User: The target is thiosulfate sulfurtransferase PspE from Methanobacterium.

Target sequence: MFGRKDSNIEDVTCEEAFKMIKENKDEHDFVILDVRTPGEYAEDHLEGSRNLDYNSPDFTSKLEGMDKNDTYIVYCRSGVRSRNAANIMSKVGYNKIYNVLGGIMECKAKGMKVVR

Starting minibinder: SMTPKEEVLRAVELFREINRLLREGTEEELEAILAELERLARESGGEAREAYEEYIPYLKGEMAKRAAQ

Predicted complex (target, then binder):
């Protein structure tokens, strides 16, 4: 089990993330956040995701424009950038955050569909 | 003999273990898994290698934070 007790961040597998996405695809309060670069996002991404580059100098200020009470699935290539992004989101008051531990690379290796 | 897909999935399993050890592990266990990660980065290619190379500075950073406490 990853994450601390009382943490609002939970690590999930790609399979768990896709199950959640399927179950919540029509919900306004469910956000898929790709924290990779715009170039990486343009090459492929999870369908329905929004791009917010973790490495951008304005990453934190852009977070302020998003609804902190929504549920977020946060992913990057391998899980490193998304864990760091999730930690920042937690510190600034985001309530429900799921980090995709193996990133989009796990999703693709397991045959899950990505889009351009 | 491992496929690129199998190499990626092995990498993911290692990352799960790294994150467990960051919560529950000893400094000796973290040092051992860092050495394993560095070895795999040298021996692997493709997406698996890229992922290992991303994880190495992350793990080193987390270990340094623990050592400073």
């Amino acid at each position: 089990m990853f994450g601390r007790k009382d943490s609002n961040i939970e690590d999930v597998t790609c399979e768990e993330a896709f199950k959640m996405i399927k179950e919540n695809k029509d919900e306004h309060d469910f956000v898929i956040l790709d924290v990779r670069t715009p170039g990486e996002y343009a090459e492929d991404h999870l369908e329905g995701s929004r791009n917010l580059d973790y490495n951008s100098p304005d990453f934190t200020s852009k977070l302020e424009g998003m609804d902190k009470n929504d549920t977020y699935i946060v992913y990057c290539r391998s899980g490193v950038r998304s864990r760091n992004a999730a930690n920042i989101m937690s510190k600034v008051g985001y309530n429900k955050i799921y980090n995709v531990l193996g990133g989009i690379m796990e999703c693709k290796a397991k045959g899950m569909k990505v889009v351009r | 003999s491992m496929t690129p897909k199998e190499e990626v999935l092995r990498a993911v399993e290692l990352f799960r273990e790294i994150n467990r050890l960051l919560r529950e592990g000893t400094e000796e266990e973290l040092e051992a898994i860092l050495a394993e990660l560095e070895r795999l980065a040298r021996e692997s290619g493709g997406e698996a290698r890229e992922a290992y190379e991303e994880y190495i500075p992350y793990l080193k950073g987390e270990m340094a934070k623990r050592a400073a406490q």

Expert: All structures and effects on binding discussed here are computed predictions rather than measurements.

User: What does R23V/E50Q/E54H do to the starting binder?

Expert: It is expected to reduce affinity sharply. Originally, binder Arg23 rests against target Phe2, while Glu50 and Glu54 in the binder's third helix form salt bridges with target Arg77 and Arg81, respectively. The new design has no reliable bound arrangement. Removing acids beside those arginines may contribute, but no replacement can be singled out.

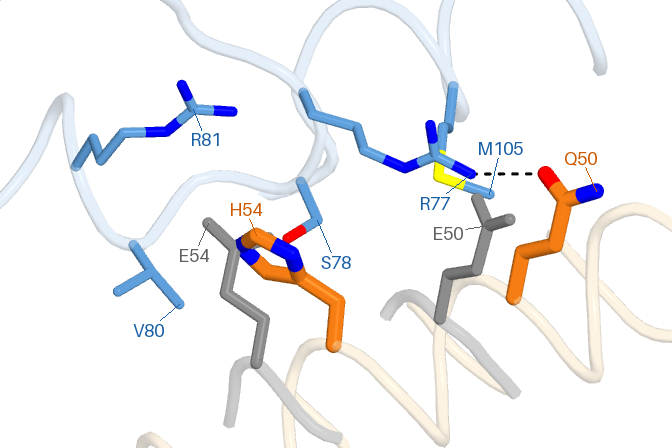
E54H and E50Q near target Arg77, Ser78 and Arg81, with old side chains gray, new ones orange and target residues blue. The close-ups each come from a single predicted structure, whose polar contacts are dashed; only those that persist from model to model count as bonds in the text.

User: What about V8Q/V12N/Y55I?

Expert: A large loss of affinity is expected. In the binder's first helix, Val8 lies against target Met105 and Ala109, and Val12 against target Gly102 and Glu106. From the third helix, Tyr55 meets target Val80. The altered binder cannot be placed with confidence, perhaps because polar amides and a lost ring disrupt this packing.

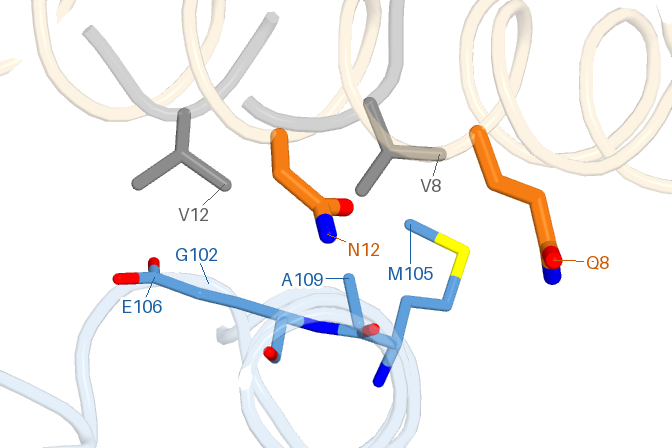
V12N and V8Q beside target Gly102, Met105, Glu106 and Ala109.

User: And E54W alone?

Expert: This is expected to reduce affinity greatly. Besides pairing with target Arg81, binder Glu54 hydrogen-bonds to target Ser78 and touches target Val80. Tryptophan yields no dependable complex, suggesting that its large, rigid ring fits poorly here.

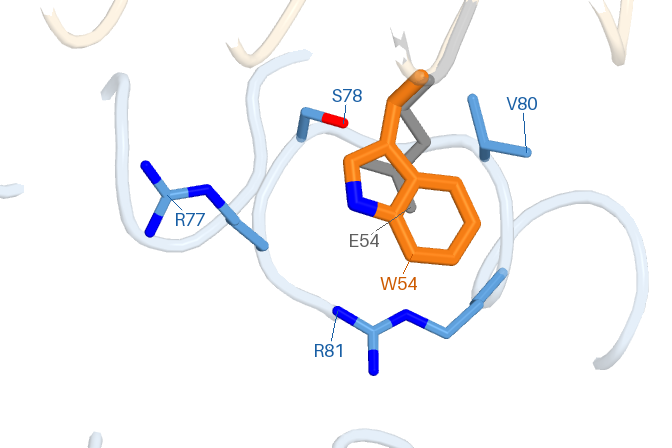
E54W among target Arg77, Ser78, Val80 and Arg81.

User: How does E54L compare with the start?

Expert: Predicted affinity is about the same, so the start remains the running best. Leu54 only grazes target Ser78 and Val80, while binder Phe15 gains contact with target Gly79, Val80 and Leu101. The charge at position 54 seems dispensable, though that new packing may compensate for it.

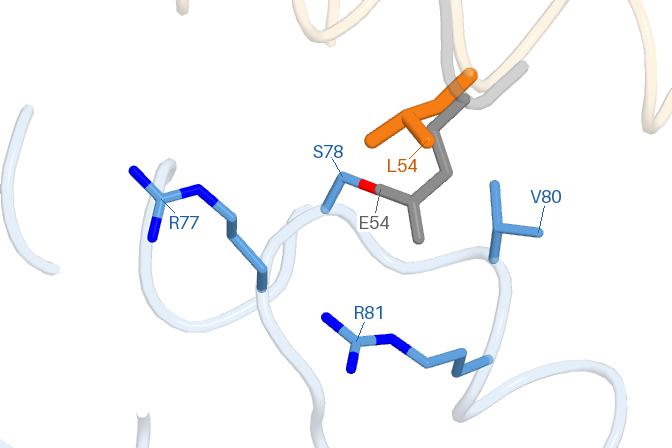
E54L with target Arg77, Ser78, Val80 and Arg81.

User: What happens with R16T/N19W/R23V?

Expert: Affinity is expected to hold level, and the design is not kept. Thr16 loses arginine's salt bridge to target Glu106 and contact with target Leu101, and Val23 lets go of target Phe2. Binder Asn19 hydrogen-bonds to target Arg83, whereas Trp19 lies against target Arg83 and Leu101 and bonds to the latter's backbone. Gains and losses may cancel.

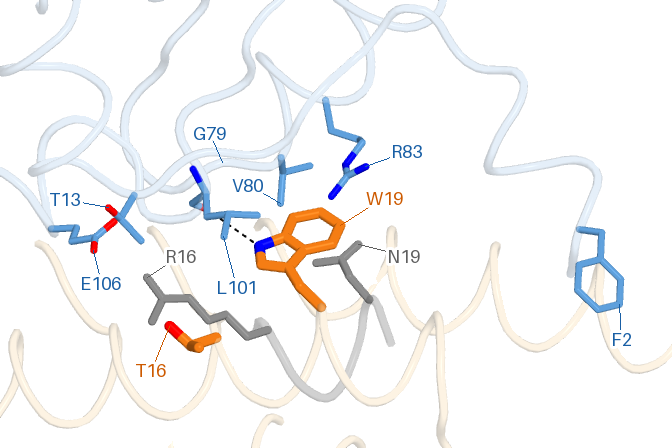
N19W and R16T near target Arg83, Leu101 and Glu106.

User: What does K5T do?

Expert: It leaves predicted affinity essentially unchanged, and the start stays in place. Either side chain, early in the first helix, touches target Ala109. Binder Asn19 loses its hydrogen bond to target Arg83 at no evident cost.

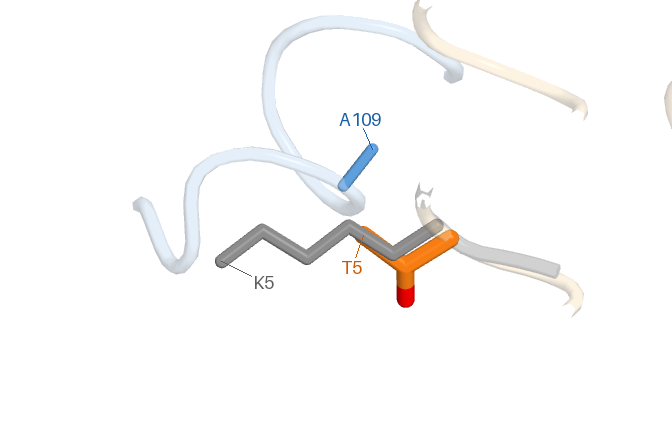
K5T beside target Ala109.

User: How does T3S/V8I/E62N fare?

Expert: It is expected to enhance affinity and becomes the running best. Ile8 keeps valine's contacts with target Met105 and Ala109, and its extra carbon may fill that nonpolar patch better. Asn62, in the third helix, reaches target Phe2, whereas Glu62 has no stable partner. Binder loop position 3 makes no lasting contact either way. The credit belongs to the set.

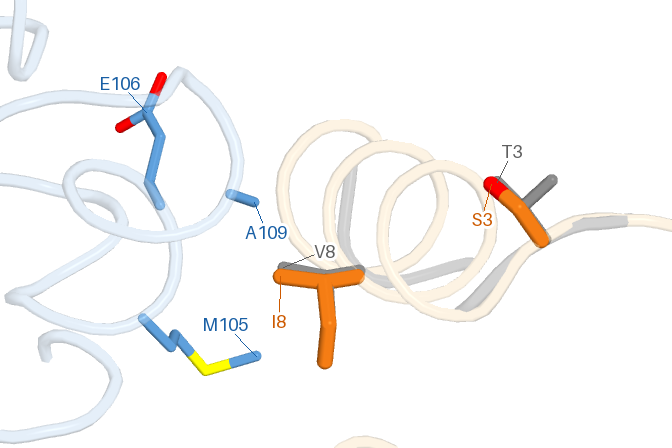
V8I and T3S, with target Met105, Glu106 and Ala109.

User: What if that design takes V12N?

Expert: The replacement is expected to reduce affinity and is dropped. Asn12 meets target Gly102 and Glu106 just as valine does, so the contacts alone give no explanation. One possibility is the cost of stripping water from an amide without supplying new hydrogen bonds.

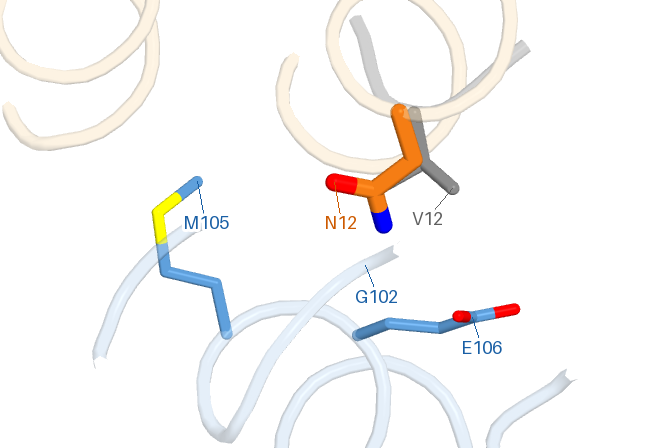
V12N next to target Gly102, Met105 and Glu106.

User: And Y55S?

Expert: Predicted affinity falls steeply. Binder Tyr55 sits against target Val80, which the short serine scarcely reaches. Binder Phe15 picks up target Gly79 and Val80, but apparently cannot make up for the missing ring.

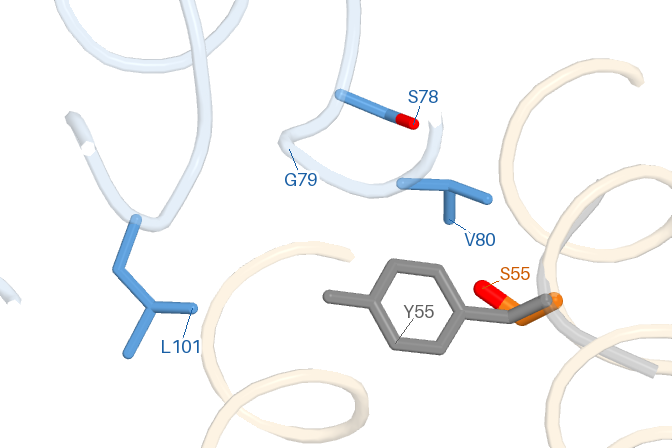
Y55S near target Ser78, Gly79, Val80 and Leu101.

User: What comes of R16H/R23N/A51I?

Expert: Together they are expected to reduce affinity. His16 retains target Leu101 but loses the salt bridge to target Glu106, and Asn23 only brushes target Phe2. In the third helix, Ile51 touches target Met105 as alanine does, while binder Glu54 loses its pairing with target Arg81. The lost charge pairs may matter, though the effects cannot be separated.

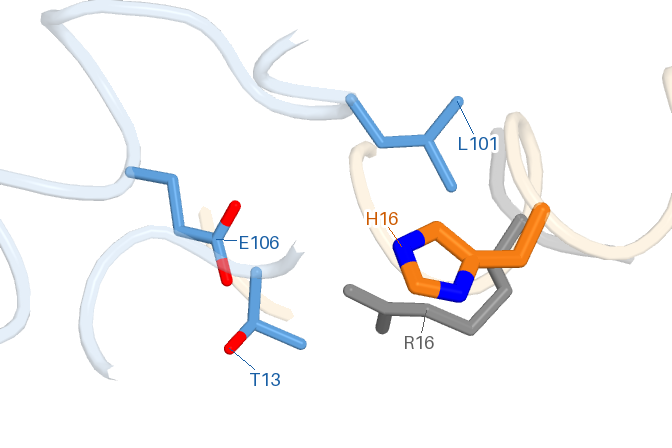
R16H with target Thr13, Leu101 and Glu106.

User: How about K5A/E47D?

Expert: This pair is expected to enhance affinity and is carried forward. Ala5 still touches target Ala109. Binder position 47, in the third helix, stays peripheral, skimming target Arg77 and Met105 instead of Met105 and Lys108. Binder Phe15 gains target Gly79, Val80 and Leu101, but it also does so in designs that bring no improvement, so the cause is unclear.

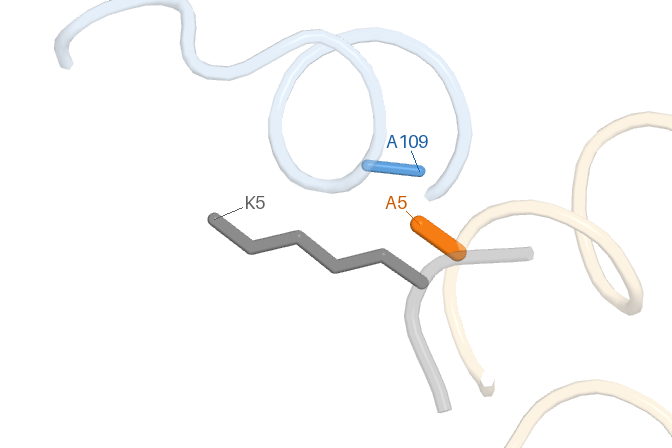
K5A next to target Ala109.

User: What is the effect of R16E/R23K/D47E?

Expert: Affinity is expected to drop, so the running best stands. There, binder Arg23 hydrogen-bonds to the backbone of target Phe2 and lies against target Arg4, despite the like charge of target Arg83 nearby. Lys23 simply rests on Phe2. Glu16 still meets target Leu101, and the restored Glu47 hardly reaches target Lys108. The lost backbone bond is one candidate explanation.

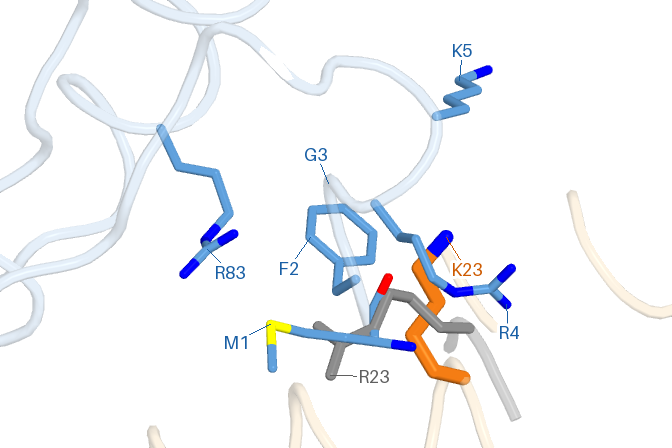
R23K near target Phe2, Arg4 and Arg83.

User: And L9E/R16I/R23V?

Expert: This design is expected to reduce affinity. Leu9, in the first helix, lies against target Ala109 and Lys110, whereas Glu9 merely grazes the lysine despite its opposite charge. Val23 trades arginine's contacts for a faint touch on target Gly3. Ile16 keeps target Leu101, but binder Phe15 loses it. Thinner packing in several places may be responsible.

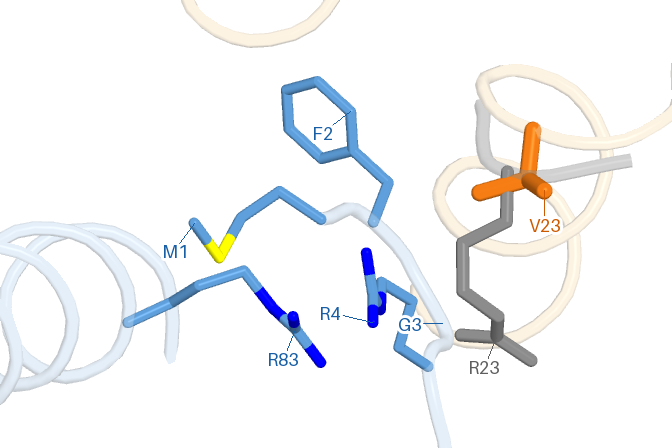
R23V with target Phe2, Gly3, Arg4 and Arg83.

User: What does E50K do?

Expert: Weaker binding is predicted. Binder Glu50 forms a salt bridge with target Arg77, and lysine puts a positive charge against that same arginine, making repulsion a likely cause. Binder Phe15 also loses its hold on target Gly79, Val80 and Leu101.

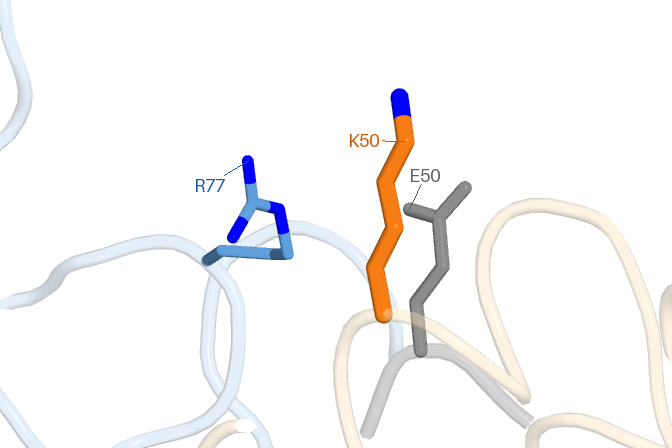
E50K beside target Arg77.

User: What about F15W?

Expert: It is expected to enhance affinity, giving a new running best. In the first helix, Trp15 preserves phenylalanine's contacts with target Gly79, Val80 and Leu101 and adds a hydrogen bond to the Leu101 backbone. Tryptophan has a ring NH that phenylalanine lacks, so it probably suits this patch by combining a broad nonpolar face with a hydrogen-bond donor.

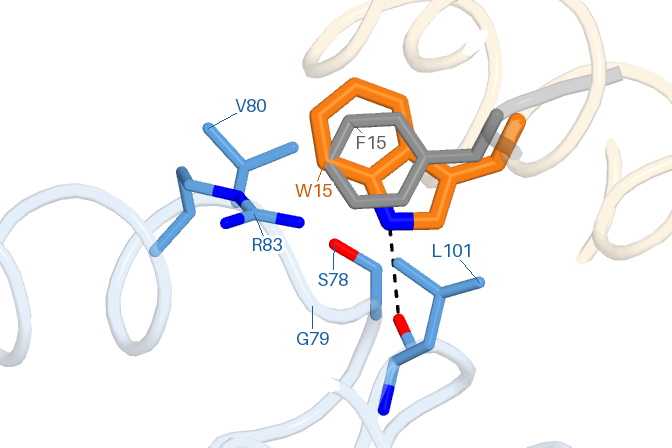
F15W among target Gly79, Val80, Arg83 and Leu101.

User: How does E50Q fare on that design?

Expert: No appreciable change in affinity is expected, and Glu50 stays. Gln50 lies against target Arg77 and replaces the salt bridge with a hydrogen bond. Taken with the lysine result, this suggests that the arginine accepts an acidic or neutral polar partner more readily than a positive one.

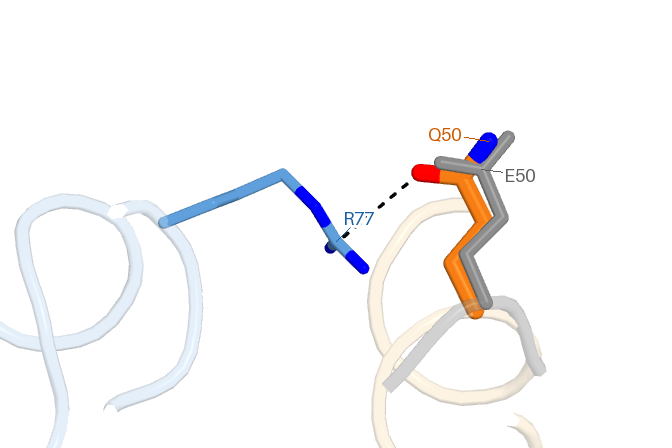
E50Q beside target Arg77.

User: And A51H/E54D?

Expert: Predicted affinity stays about level, and neither replacement is kept. His51 holds alanine's contact with target Met105 and adds target Ser78. The shorter Asp54 still hydrogen-bonds to Ser78, but gives up glutamate's contact with target Val80 and its salt bridge, here with target Arg77. New packing, including binder Leu9 on target Glu106 and binder Asp47 on target Met105, may offset this.

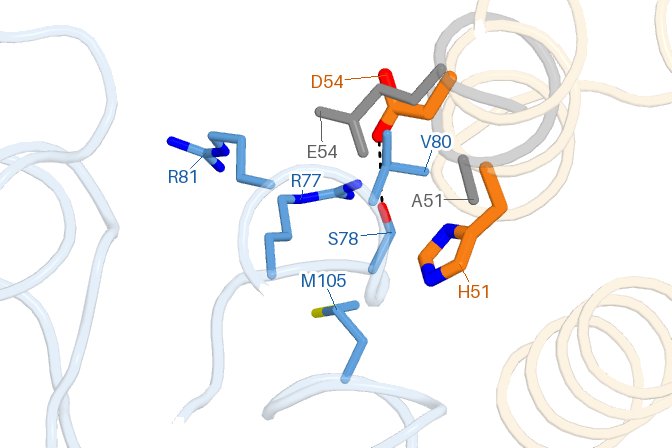
E54D and A51H near target Arg77, Ser78, Val80 and Met105.

User: What happens with N19S/E50Q?

Expert: Affinity is expected to be similar, leaving the running best unchanged. Ser19 hydrogen-bonds to target Arg83, which Asn19 now only brushes, and binder Trp15 also reaches that arginine. Gln50 touches target Arg77 without a salt bridge. These polar positions appear to allow some variation.

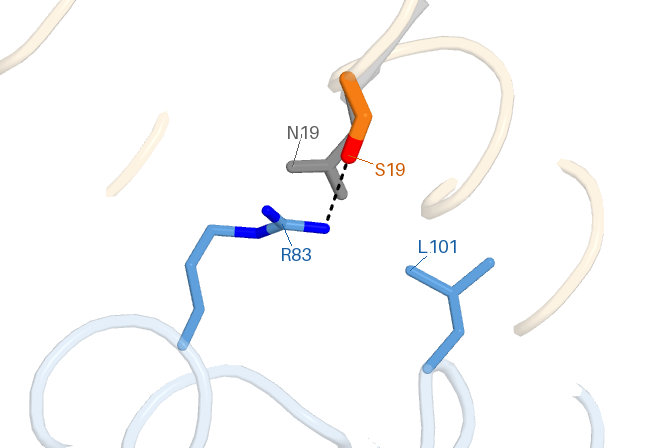
N19S with target Arg83 and Leu101.

User: What does I8M do?

Expert: It is expected to reduce affinity, so Ile8 stays. Met8 meets the same target residues, Met105 and Ala109, but target Met105 loses contact with binder Ala51 and gains it with binder Asp47. The longer, more flexible chain may disturb a fit that suits compact, branched residues.

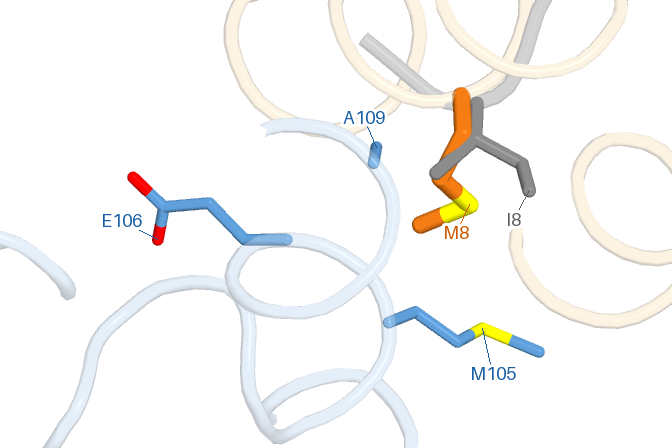
I8M near target Met105, Glu106 and Ala109.

User: Which design is best overall?

Expert: The one carrying T3S/K5A/V8I/F15W/E47D/E62N, which is expected to enhance affinity greatly over the start and has a confidently modelled interface.

Its sequence: SMSPAEEILRAVELWREINRLLREGTEEELEAILAELERLARESGGDAREAYEEYIPYLKGNMAKRAAQ

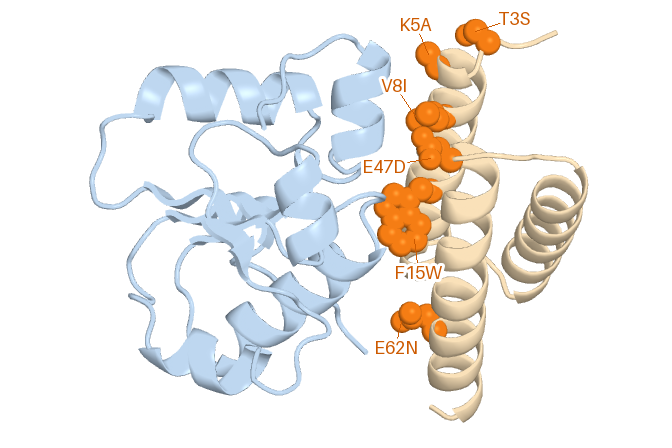
The whole final complex, with the target pale blue, the binder pale orange and side chains that differ from the start as orange spheres.

User: What does this target want from a binder?

Expert: The predictions favor nonpolar packing from the binder's first helix. Tryptophan at 15, the only gain traced to a single replacement, covers target Gly79, Val80 and Leu101 and bonds to the backbone. Branched Ile8, Leu9 and Val12 cover the target surface around Gly102, Met105 and Ala109, and a small residue suffices at binder position 5.

From the third helix, they favor tyrosine at 55 against target Val80, and glutamate or glutamine at 50 facing target Arg77. Binder position 54 accepts glutamate or leucine, or aspartate alongside His51. Binder Tyr58 contacts target Val80 and Arg83, though its importance is untested. Keeping binder Arg16 and Arg23 is reasonable, but the evidence comes only from combined replacements.

In the binder, the predictions disfavor methionine at 8, asparagine at 12, a positive charge at 50 and, most strongly, tryptophan at 54 or serine in place of the ring at 55.